Side-chain substitutions in a minibinder against a Pseudomonadota phospholipase

The target is a phospholipase from Pseudomonadota, or possibly one domain of it.

Target sequence: MTLSGPRRPPRSGKPPNAIVIFVHGYGADGSDLISLADHFAPVLPDALFLSPDAPGMTPHGGREWFPLTMRDPSEYKRGVEAAAPHLDRYIDAELERHSLDESRLALVGFSQGTMMSLHVGFRRPRPIAAVVGFSGLCAGAQADAVRPAPTLLVHGTHDEVLPAAFTLQASQVLGEAGIPVEWHFRPGLGHGIDGEGLGMAAVHLQTHLSKVPQV

Starting binder sequence: GKTLEELIAEEKRLKKEVEELDERIEELEKAGDPADEAEIKRLIFAKFKAYFDMELTGERIEKKIKAQ

Modelled complex:
């Protein structure tokens, strides 16, 4: 069974020429991030925005890509690996449904969704157009990442759920794997996304999704 | 760049660091002093960083062995 969740059709009313998938955090669902499409659609009027609900349920409500204990760091790599097939099947179905390939795909993750995006985004059959990661970490070494994509990481300096140092750790891991990474801190921001972070993401997505492949 | 011997030593050091952080966390949790809550959180994050650095070093070791 493939995932489902909220979606936002292209603002232009035309068939989509790009797909942007929001990957939500632990304990949330697709509804948490779908409104971000309102910030990106002005610069990507032909993009389809998708926000799938993660496959699992947490003990306390909300969805999860994989269980988190926040005590055993070895479970992050296992978690993204176990959950990846769900997101992969969803991507496959949506790309096929709209006759698009990875060159027209971007992932935008938050928290646990960033962990998922940094795993799946570099392991597609072809390079994807872009990755944006908010408030996350890289769940393991990227030695097997064979298809780099331009990556933007944004993190609040006062994040008490996942310290901002994890974005620096992620930039190092990704950089060593040959993945082009730009990262930014948001002064005073906690575990969340602010307007300047959204602005950076909009520019990143526009830059890497405005280029139409010559066929 | 680091030699294979240097990478192996670094991985060993990081494994020891993870173990020492685990022991310190358990010590503070057993004592149960509410004043230690912030330090416990700091140590957990330090453990996570050391663990992820250890995994990265392990991947570098495997690459170096395969390149020989």
């Amino acid at each position: 069974m493939t995932l489902s969740g909220p979606r936002r059709p292209p603002r232009s009313g035309k068939p989509p020429n790009a797909i942007v998938i929001f990957v939500h955090g632990y304990g949330a669902d697709g509804s948490d991030l779908i409104s971000l499409a309102d910030h990106f659609a002005p610069v990507l009027p032909d993009a389809l925005f998708l926000s799938p609900d993660a496959p699992g349920m947490t003990p306390h409500g909300g969805r999860e890509w994989f269980p988190l204990t926040m005590r055993d760091p070895s479970e992050y790599k296992r978690g993204v690996e176990a959950a990846a097939p769900h997101l992969d099947r969803y991507i496959d179905a949506e790309l096929e449904r709209h006759s698009l390939d990875e060159s027209r795909l971007a992932l935008v993750g938050f928290s646990q969704g960033t962990m998922m995006s940094l795993h799946v985004g570099f392991r597609r059959p072809r390079p994807i157009a872009a990755v944006v990661g908010f408030s996350g970490l890289c769940a393991g070494a990227q030695a097997d990442a064979v298809r780099p994509a331009p990556t933007l990481l944004v993190h609040g300096t006062h994040d008490e759920v996942l310290p901002a140092a994890f974005t620096l750790q992620a930039s190092q891991v990704l950089g060593e794997a040959g993945i082009p990474v730009e990262w930014h801190f948001r002064p005073g921001l906690g575990h969340g996304i602010d307007g300047e972070g959204l602005g950076m993401a909009a520019v990143h997505l526009q830059t890497h999704l405005s280029k139409v492949p010559q066929v | 760049g680091k030699t294979l011997e240097e990478l192996i030593a670094e991985e060993k050091r990081l494994k020891k660091e993870v173990e020492e952080l685990d022991e310190r966390i358990e010590e503070l949790e057993k004592a149960g002093d509410p004043a230690d809550e912030a330090e416990i959180k700091r140590l957990i994050f330090a453990k996570f960083k050391a663990y992820f650095d250890m995994e990265l070093t392990g991947e570098r070791i495997e690459k170096k062995i395969k390149a020989q």

All structures and effects on binding described here are computed predictions, not measurements.

Round 1. Relative to the starting design, Phe45Ile with Phe48Lys makes the predicted interaction weaker. Both positions lie on the binder's second helix, where Phe45 rests against target Pro163 and Phe166, and Phe48 sits among target Met70, Arg71, Pro73, Tyr76 and Phe166. The variant cannot be placed reliably on the target. Removing aromatic rings from this largely nonpolar surface and adding a positive charge near Arg71 could each do harm, but their effects cannot be separated. The starting design remains the current lead.

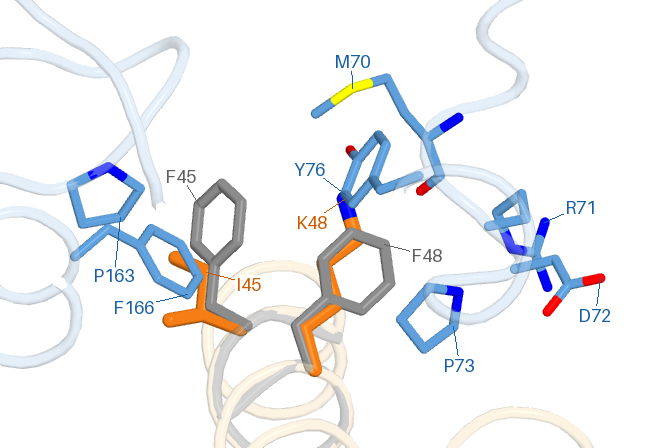
Phe45Ile and Phe48Lys laid onto the earlier design's pose, with old side chains in gray, new ones in orange, and target residues including Arg71, Tyr76, Pro163 and Phe166 in blue. Here and below, any dashes link polar atoms that lie close in one sampled model; some don't hold up in repeat predictions, and the text doesn't count them.

Round 2. Carrying Glu59Asp, the binder is predicted to bind as before. Glu59, further along the second helix, lies against target Ala141 and Ala143, and aspartate keeps these contacts and the same charge. The extra methylene of glutamate apparently adds little, and the substitution is not kept.

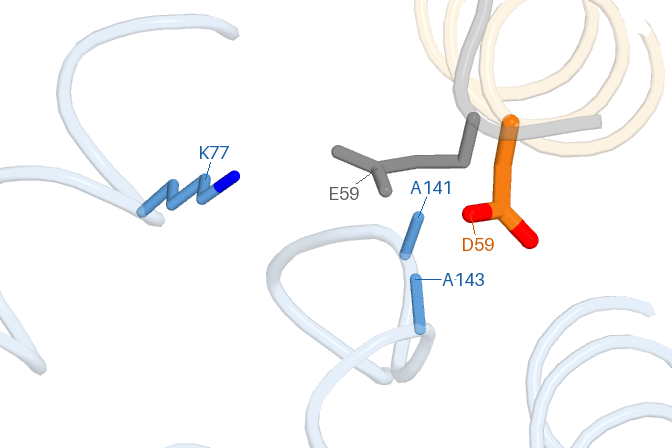
Glu59Asp beside target Lys77, Ala141 and Ala143.

Round 3. What Lys41Asn does is leave predicted binding essentially as it was. Early in the second helix, Lys41 donates a hydrogen bond to the backbone of target Glu160, whereas the shorter asparagine makes no lasting contact. That bond seems dispensable, perhaps because water replaces it easily. The current lead is unchanged.

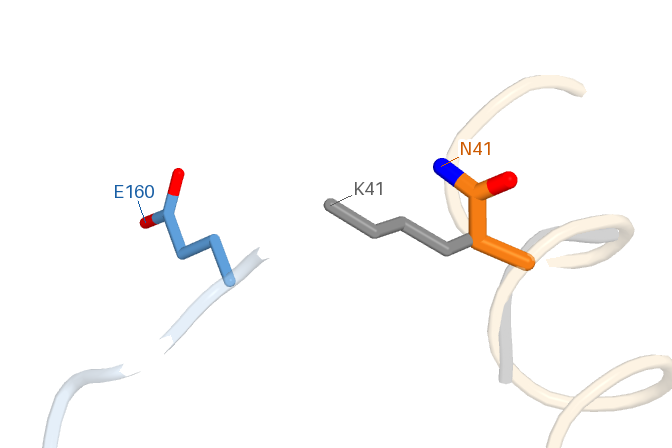
Lys41Asn shown with target Glu160.

Round 4. As for Phe48Pro with Glu55Lys, this variant is expected to bind more loosely. It gives up the ring that lies between target Pro73, Tyr76 and Phe166, and reverses the charge of a second-helix residue that only grazes target Lys77, Gly140 and Ala141. No dependable binding arrangement emerges. Proline may distort the helix, and the new lysine may be repelled by Lys77, but neither can be blamed individually. Both substitutions are dropped.

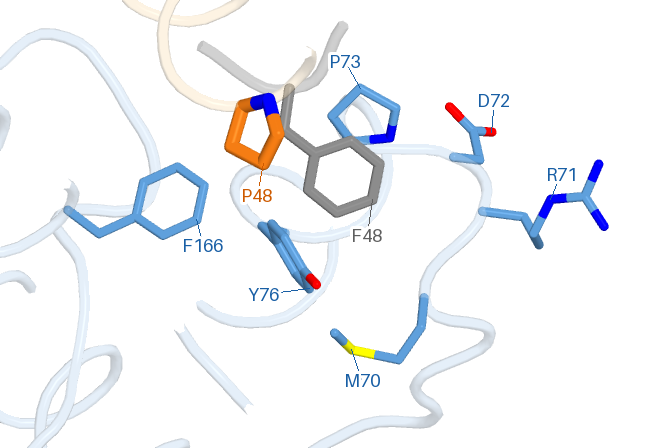
Phe48Pro superimposed on the earlier design's pose, among target Met70, Arg71, Pro73, Tyr76 and Phe166.

Round 5. The computed verdict on Arg60Glu is that it is detrimental. Arg60, toward the end of the second helix, forms a salt bridge with Glu176 on a target helix, and the variant has no well-defined position on the target. Like charges now replace opposite ones, a plausible cause of the loss. The binder keeps its arginine.

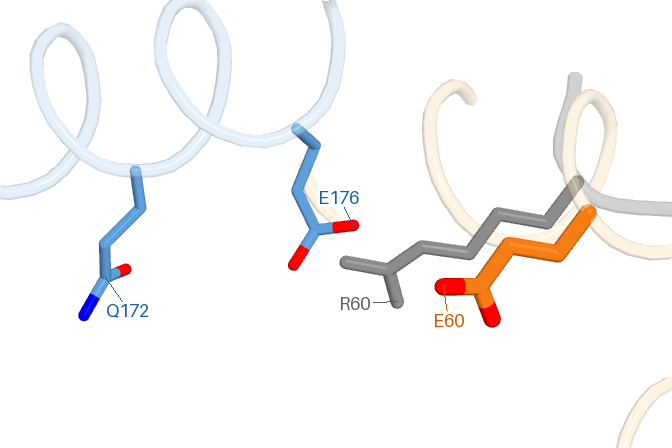
Arg60Glu with target Gln172 and Glu176.

Round 6. Compared with the current lead, Phe48His makes the predicted interaction far stronger. Histidine retains the contacts with target Arg71, Pro73, Tyr76 and Phe166, gives up Met70, and adds a hydrogen bond to Tyr76. Nearby, binder Asp53 gains a hydrogen bond to target Gln169, while binder Phe52 loses touch with Pro73. The site seems to suit a flat ring that can also pair with a polar group, although the neighbouring adjustments may contribute. This variant becomes the current lead.

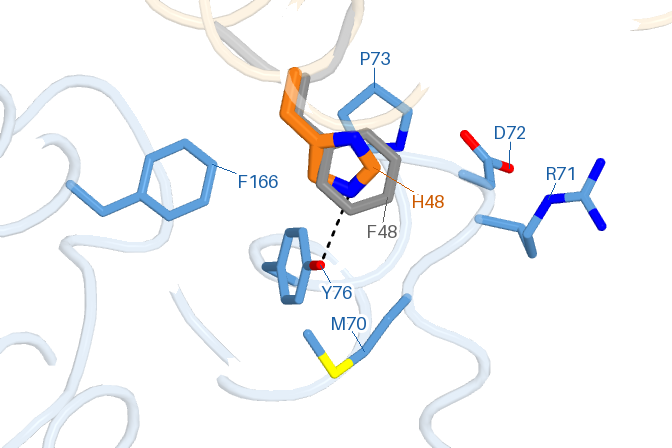
Phe48His among target Met70, Arg71, Pro73, Tyr76 and Phe166.

Round 7. With Tyr51His and Lys63Ala, the binder is predicted to engage the target far less readily. In the current lead's second helix, Tyr51 covers target Pro73 and Ser74, and Lys63 hydrogen-bonds to the backbone of target Glu176. The variant's placement is too uncertain for new contacts to be described. The smaller, more polar ring, the missing lysine, or both may be responsible, and neither substitution is retained.

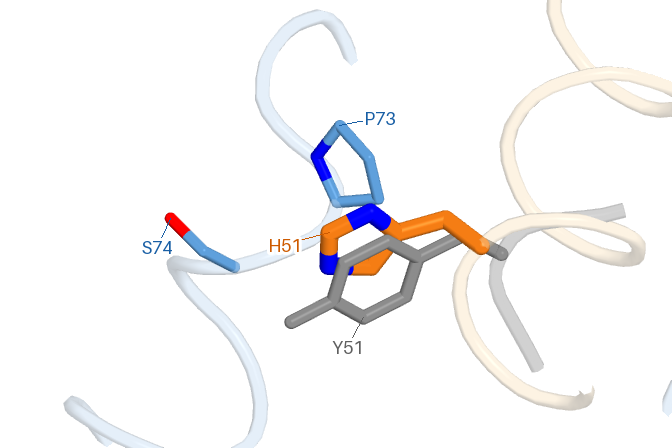
Tyr51His next to target Pro73 and Ser74.

Round 8. The effect of Arg60Glu, now in the His48 background, is to reduce predicted binding sharply. The salt bridge to target Glu176 is again removed, and again no trustworthy complex results. The improved fit around binder His48 evidently cannot offset a charge reversal three helical turns away. The current lead stands.

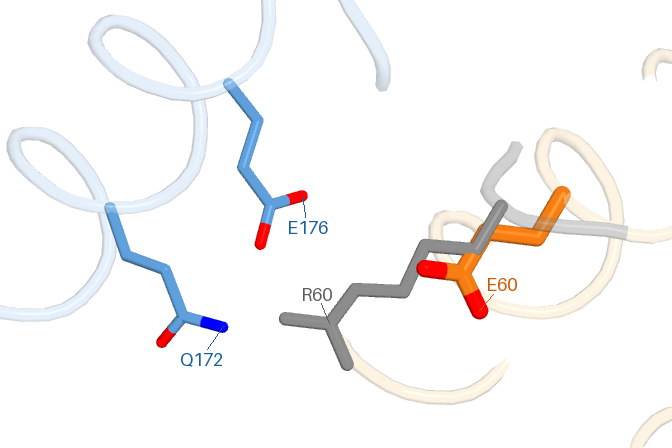
Arg60Glu shown alongside target Gln172 and Glu176.

Round 9. In the case of Phe45Val, the binder is modelled as holding the target much more loosely. Phenylalanine reaches both target Pro163 and Phe166, whereas valine reaches only Pro163. In this background the contact between aromatic rings appears to matter, and valine's lower preference for helices may add to the cost. The variant is set aside.

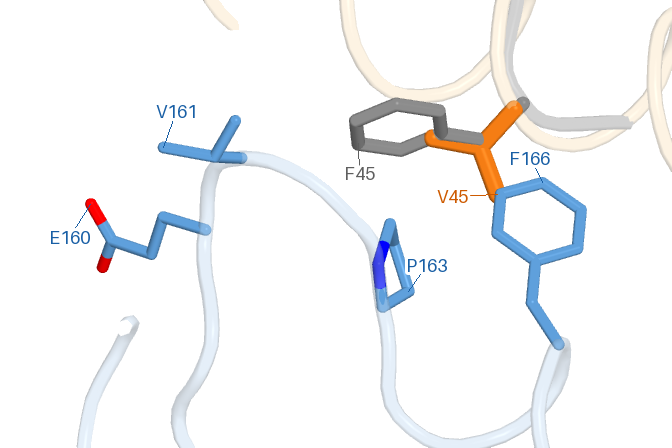
Phe45Val near target Glu160, Val161, Pro163 and Phe166.

Round 10. The Tyr51Leu variant is predicted to be strongly detrimental. Leucine still meets target Pro73 but not Ser74. Binder Lys47 also loses its hydrogen bond to the backbone of target Arg71, binder His48 parts from that same arginine, and binder Leu56 moves from target Gln172 to Ala141. These scattered changes suggest that replacing the flat ring with a branched side chain alters how the whole helix sits. Tyrosine is retained.

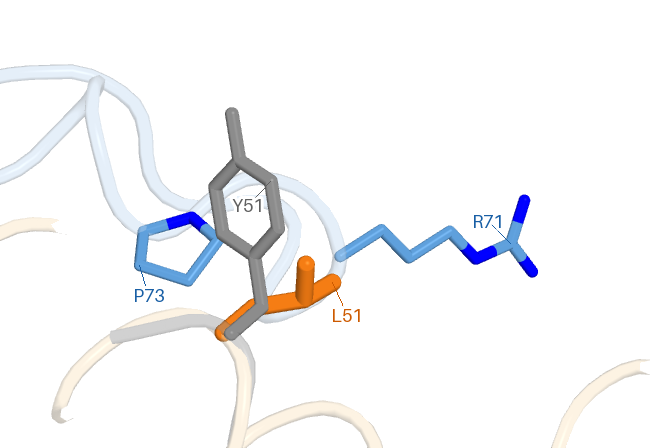
Tyr51Leu, with the old binder laid onto the new pose, beside target Arg71 and Pro73.

Round 11. Relative to the current lead, Phe45Asn makes the computed interaction much weaker. Like valine, asparagine touches target Pro163 but not Phe166, and a regained contact between binder His48 and target Met70 does not compensate. Since a polar and a nonpolar replacement fare similarly in this background, lost reach is a likelier explanation than polarity alone. The substitution is discarded.

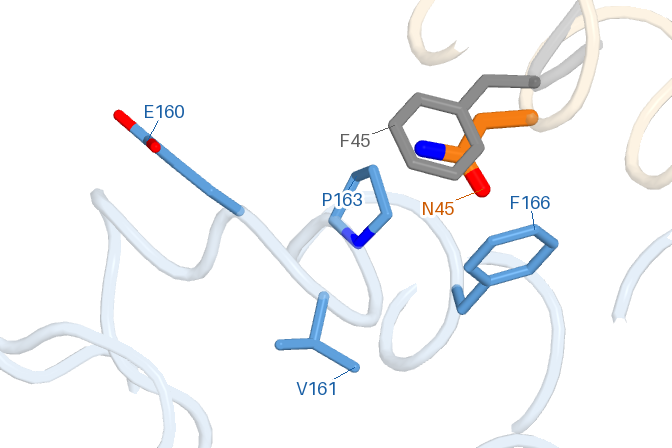
Phe45Asn with target Glu160, Val161, Pro163 and Phe166.

Round 12. Bearing Arg60Val, the binder is expected to bind far less readily. Valine cannot form the salt bridge to target Glu176 and finds no other stable contact. Because it introduces no negative charge, the result suggests that the losses with glutamate reflect more than repulsion, and that the long, positive arginine is valuable in itself. Binder Arg60 stays.

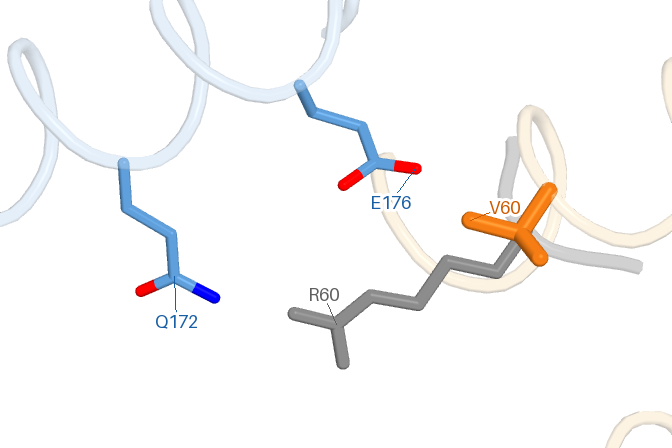
Arg60Val near target Gln172 and Glu176.

Round 13. What Glu59Phe does is boost predicted binding. Phenylalanine preserves the contacts with target Ala141 and Ala143 and extends to target Glu176. A broad nonpolar ring probably suits the alanine methyl groups of this loop better than glutamate or aspartate does, and removing a negative charge near Glu176 may also help. The variant, with His48 and Phe59, becomes the current lead.

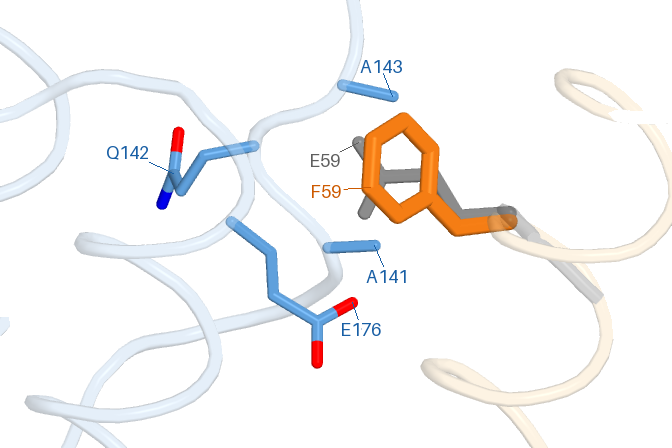
Glu59Phe beside target Ala141, Gln142, Ala143 and Glu176.

Round 14. As for His48Asn, the resulting binder is predicted to bind much more loosely. Asparagine keeps target Pro73 and hydrogen-bonds to the backbone of target Met70, but the contacts with Arg71, Tyr76 and Phe166 disappear, including the bond to Tyr76. Binder Lys47 also leaves Pro73, and binder Leu56 leaves target Gln172 and Glu176. Hydrogen bonding without a ring therefore seems insufficient here, and histidine is kept.

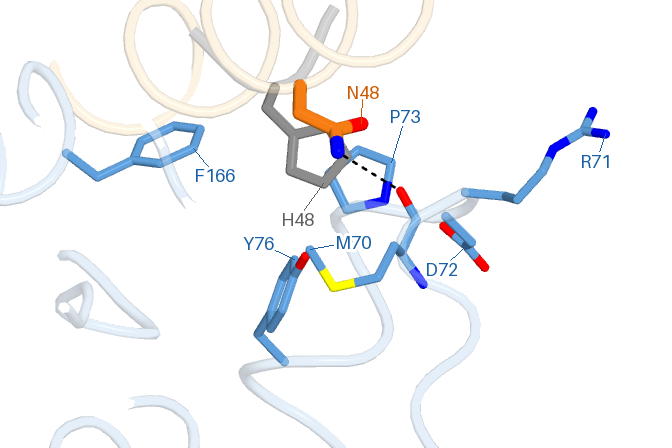
His48Asn among target Met70, Arg71, Pro73, Tyr76 and Phe166.

Round 15. The computed verdict on Ile44Phe is that it is highly detrimental. Ile44, on the second helix, lies against target Arg71, and phenylalanine does the same, so the contacts do not explain the loss. The current lead keeps isoleucine.

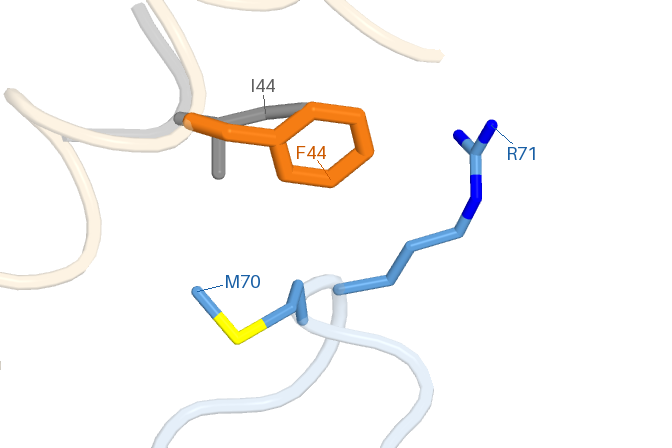
Ile44Phe next to target Met70 and Arg71.

Round 16. Against the current lead, Phe45Val with Lys47Met makes the predicted interaction stronger. Valine again touches target Pro163 without reaching Phe166. Methionine stays against target Pro73 but lacks the lysine's hydrogen bond to the backbone of target Arg71. That arginine gains partners on the binder's first helix, forming a salt bridge with Asp22 and resting against Ile25. Removing a nearby positive charge may let it settle there. However, Lys47Met is not tried alone, and the Phe45Val variant of round 9 lacks binder Phe59, so the gain can be assigned only to the pair. Both substitutions enter the current lead.

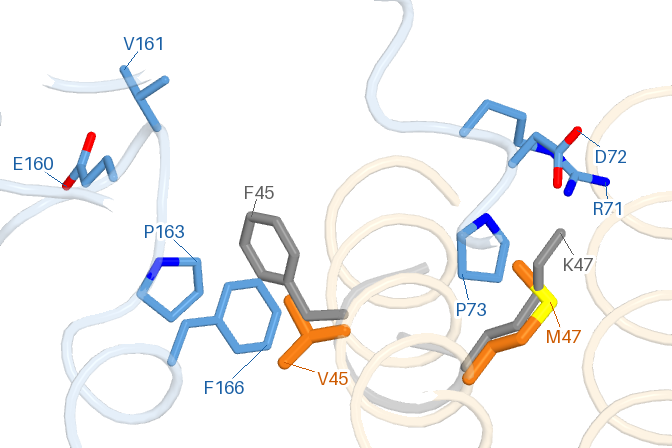
Phe45Val and Lys47Met with target residues including Arg71, Pro73, Pro163 and Phe166.

Round 17. With Tyr51Ala, the binder is predicted to bind less readily. Alanine remains in contact with target Pro73 but, like leucine, misses Ser74. This supports the inference that a large ring is useful for covering the start of this target helix. Binder Tyr51 is retained.

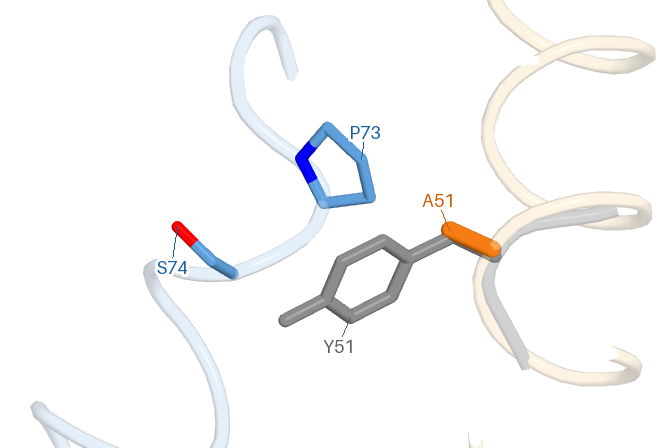
Tyr51Ala beside target Pro73 and Ser74.

Round 18. The effect of Lys63Gln is to leave modelled binding about where it was. In the current lead, Lys63 only brushes target Glu176, and glutamine makes no persistent contact. The position appears peripheral in this design, and the substitution is not adopted.

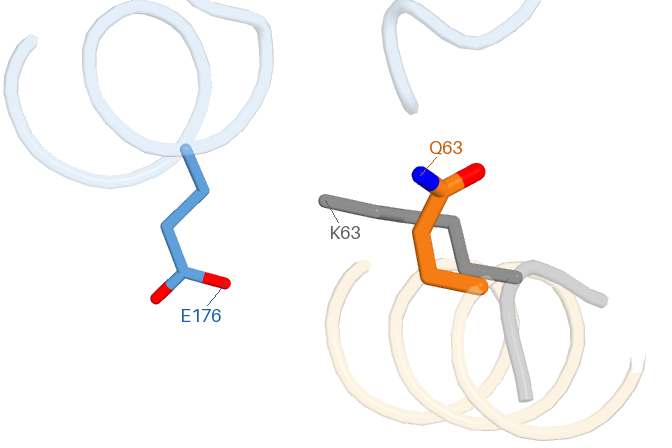
Lys63Gln shown with target Glu176.

The best design overall is that of round 16, which carries Phe45Val, Lys47Met, Phe48His and Glu59Phe. It is predicted to bind far better than the starting design, and its interface is modelled with confidence.

Final binder sequence: GKTLEELIAEEKRLKKEVEELDERIEELEKAGDPADEAEIKRLIVAMHKAYFDMELTGFRIEKKIKAQ

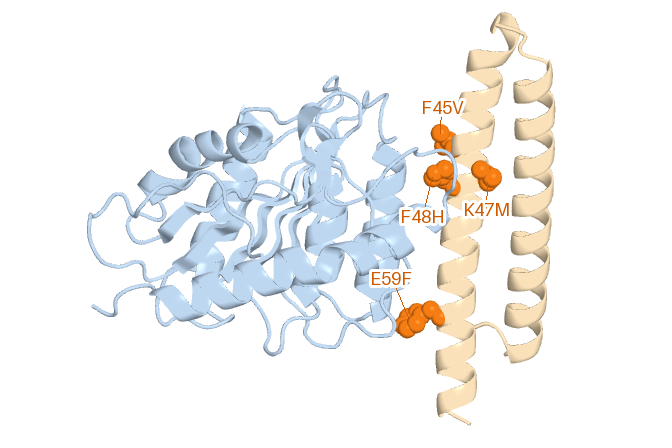
The whole final complex, with the target in pale blue, the binder in pale orange, and side chains that differ from the start as orange spheres.

The predictions favor a binder that lays one helix across this target, with rings on its nonpolar patches and a positive charge facing target Glu176. Binder position 48 does best with histidine, which fits among target Arg71, Pro73, Tyr76 and Phe166 while hydrogen-bonding to Tyr76. Position 51 favors tyrosine, spanning target Pro73 and Ser74. Position 59 favors phenylalanine over an acid against target Ala141 and Ala143, and position 60 favors arginine for its salt bridge. Between these sites, binder Phe52 meets target Tyr76, Leu137, Phe166 and Gln169, and binder Leu56 meets target Gln172, Val173 and Glu176, although neither position is varied.

Around target Arg71, the favored arrangement combines the acidic binder residues Asp22 and Glu29 with the aliphatic Ile25 and Ile44. Binder Val45 and Met47 are supported only as a pair, since shortening Phe45 alone is costly where it is tried. Positions 41 and 63 appear to tolerate neutral polar replacements. The changes to avoid in the binder, according to the predictions, are glutamate or valine at position 60, loss of the ring at 48 or 51, and phenylalanine at 44.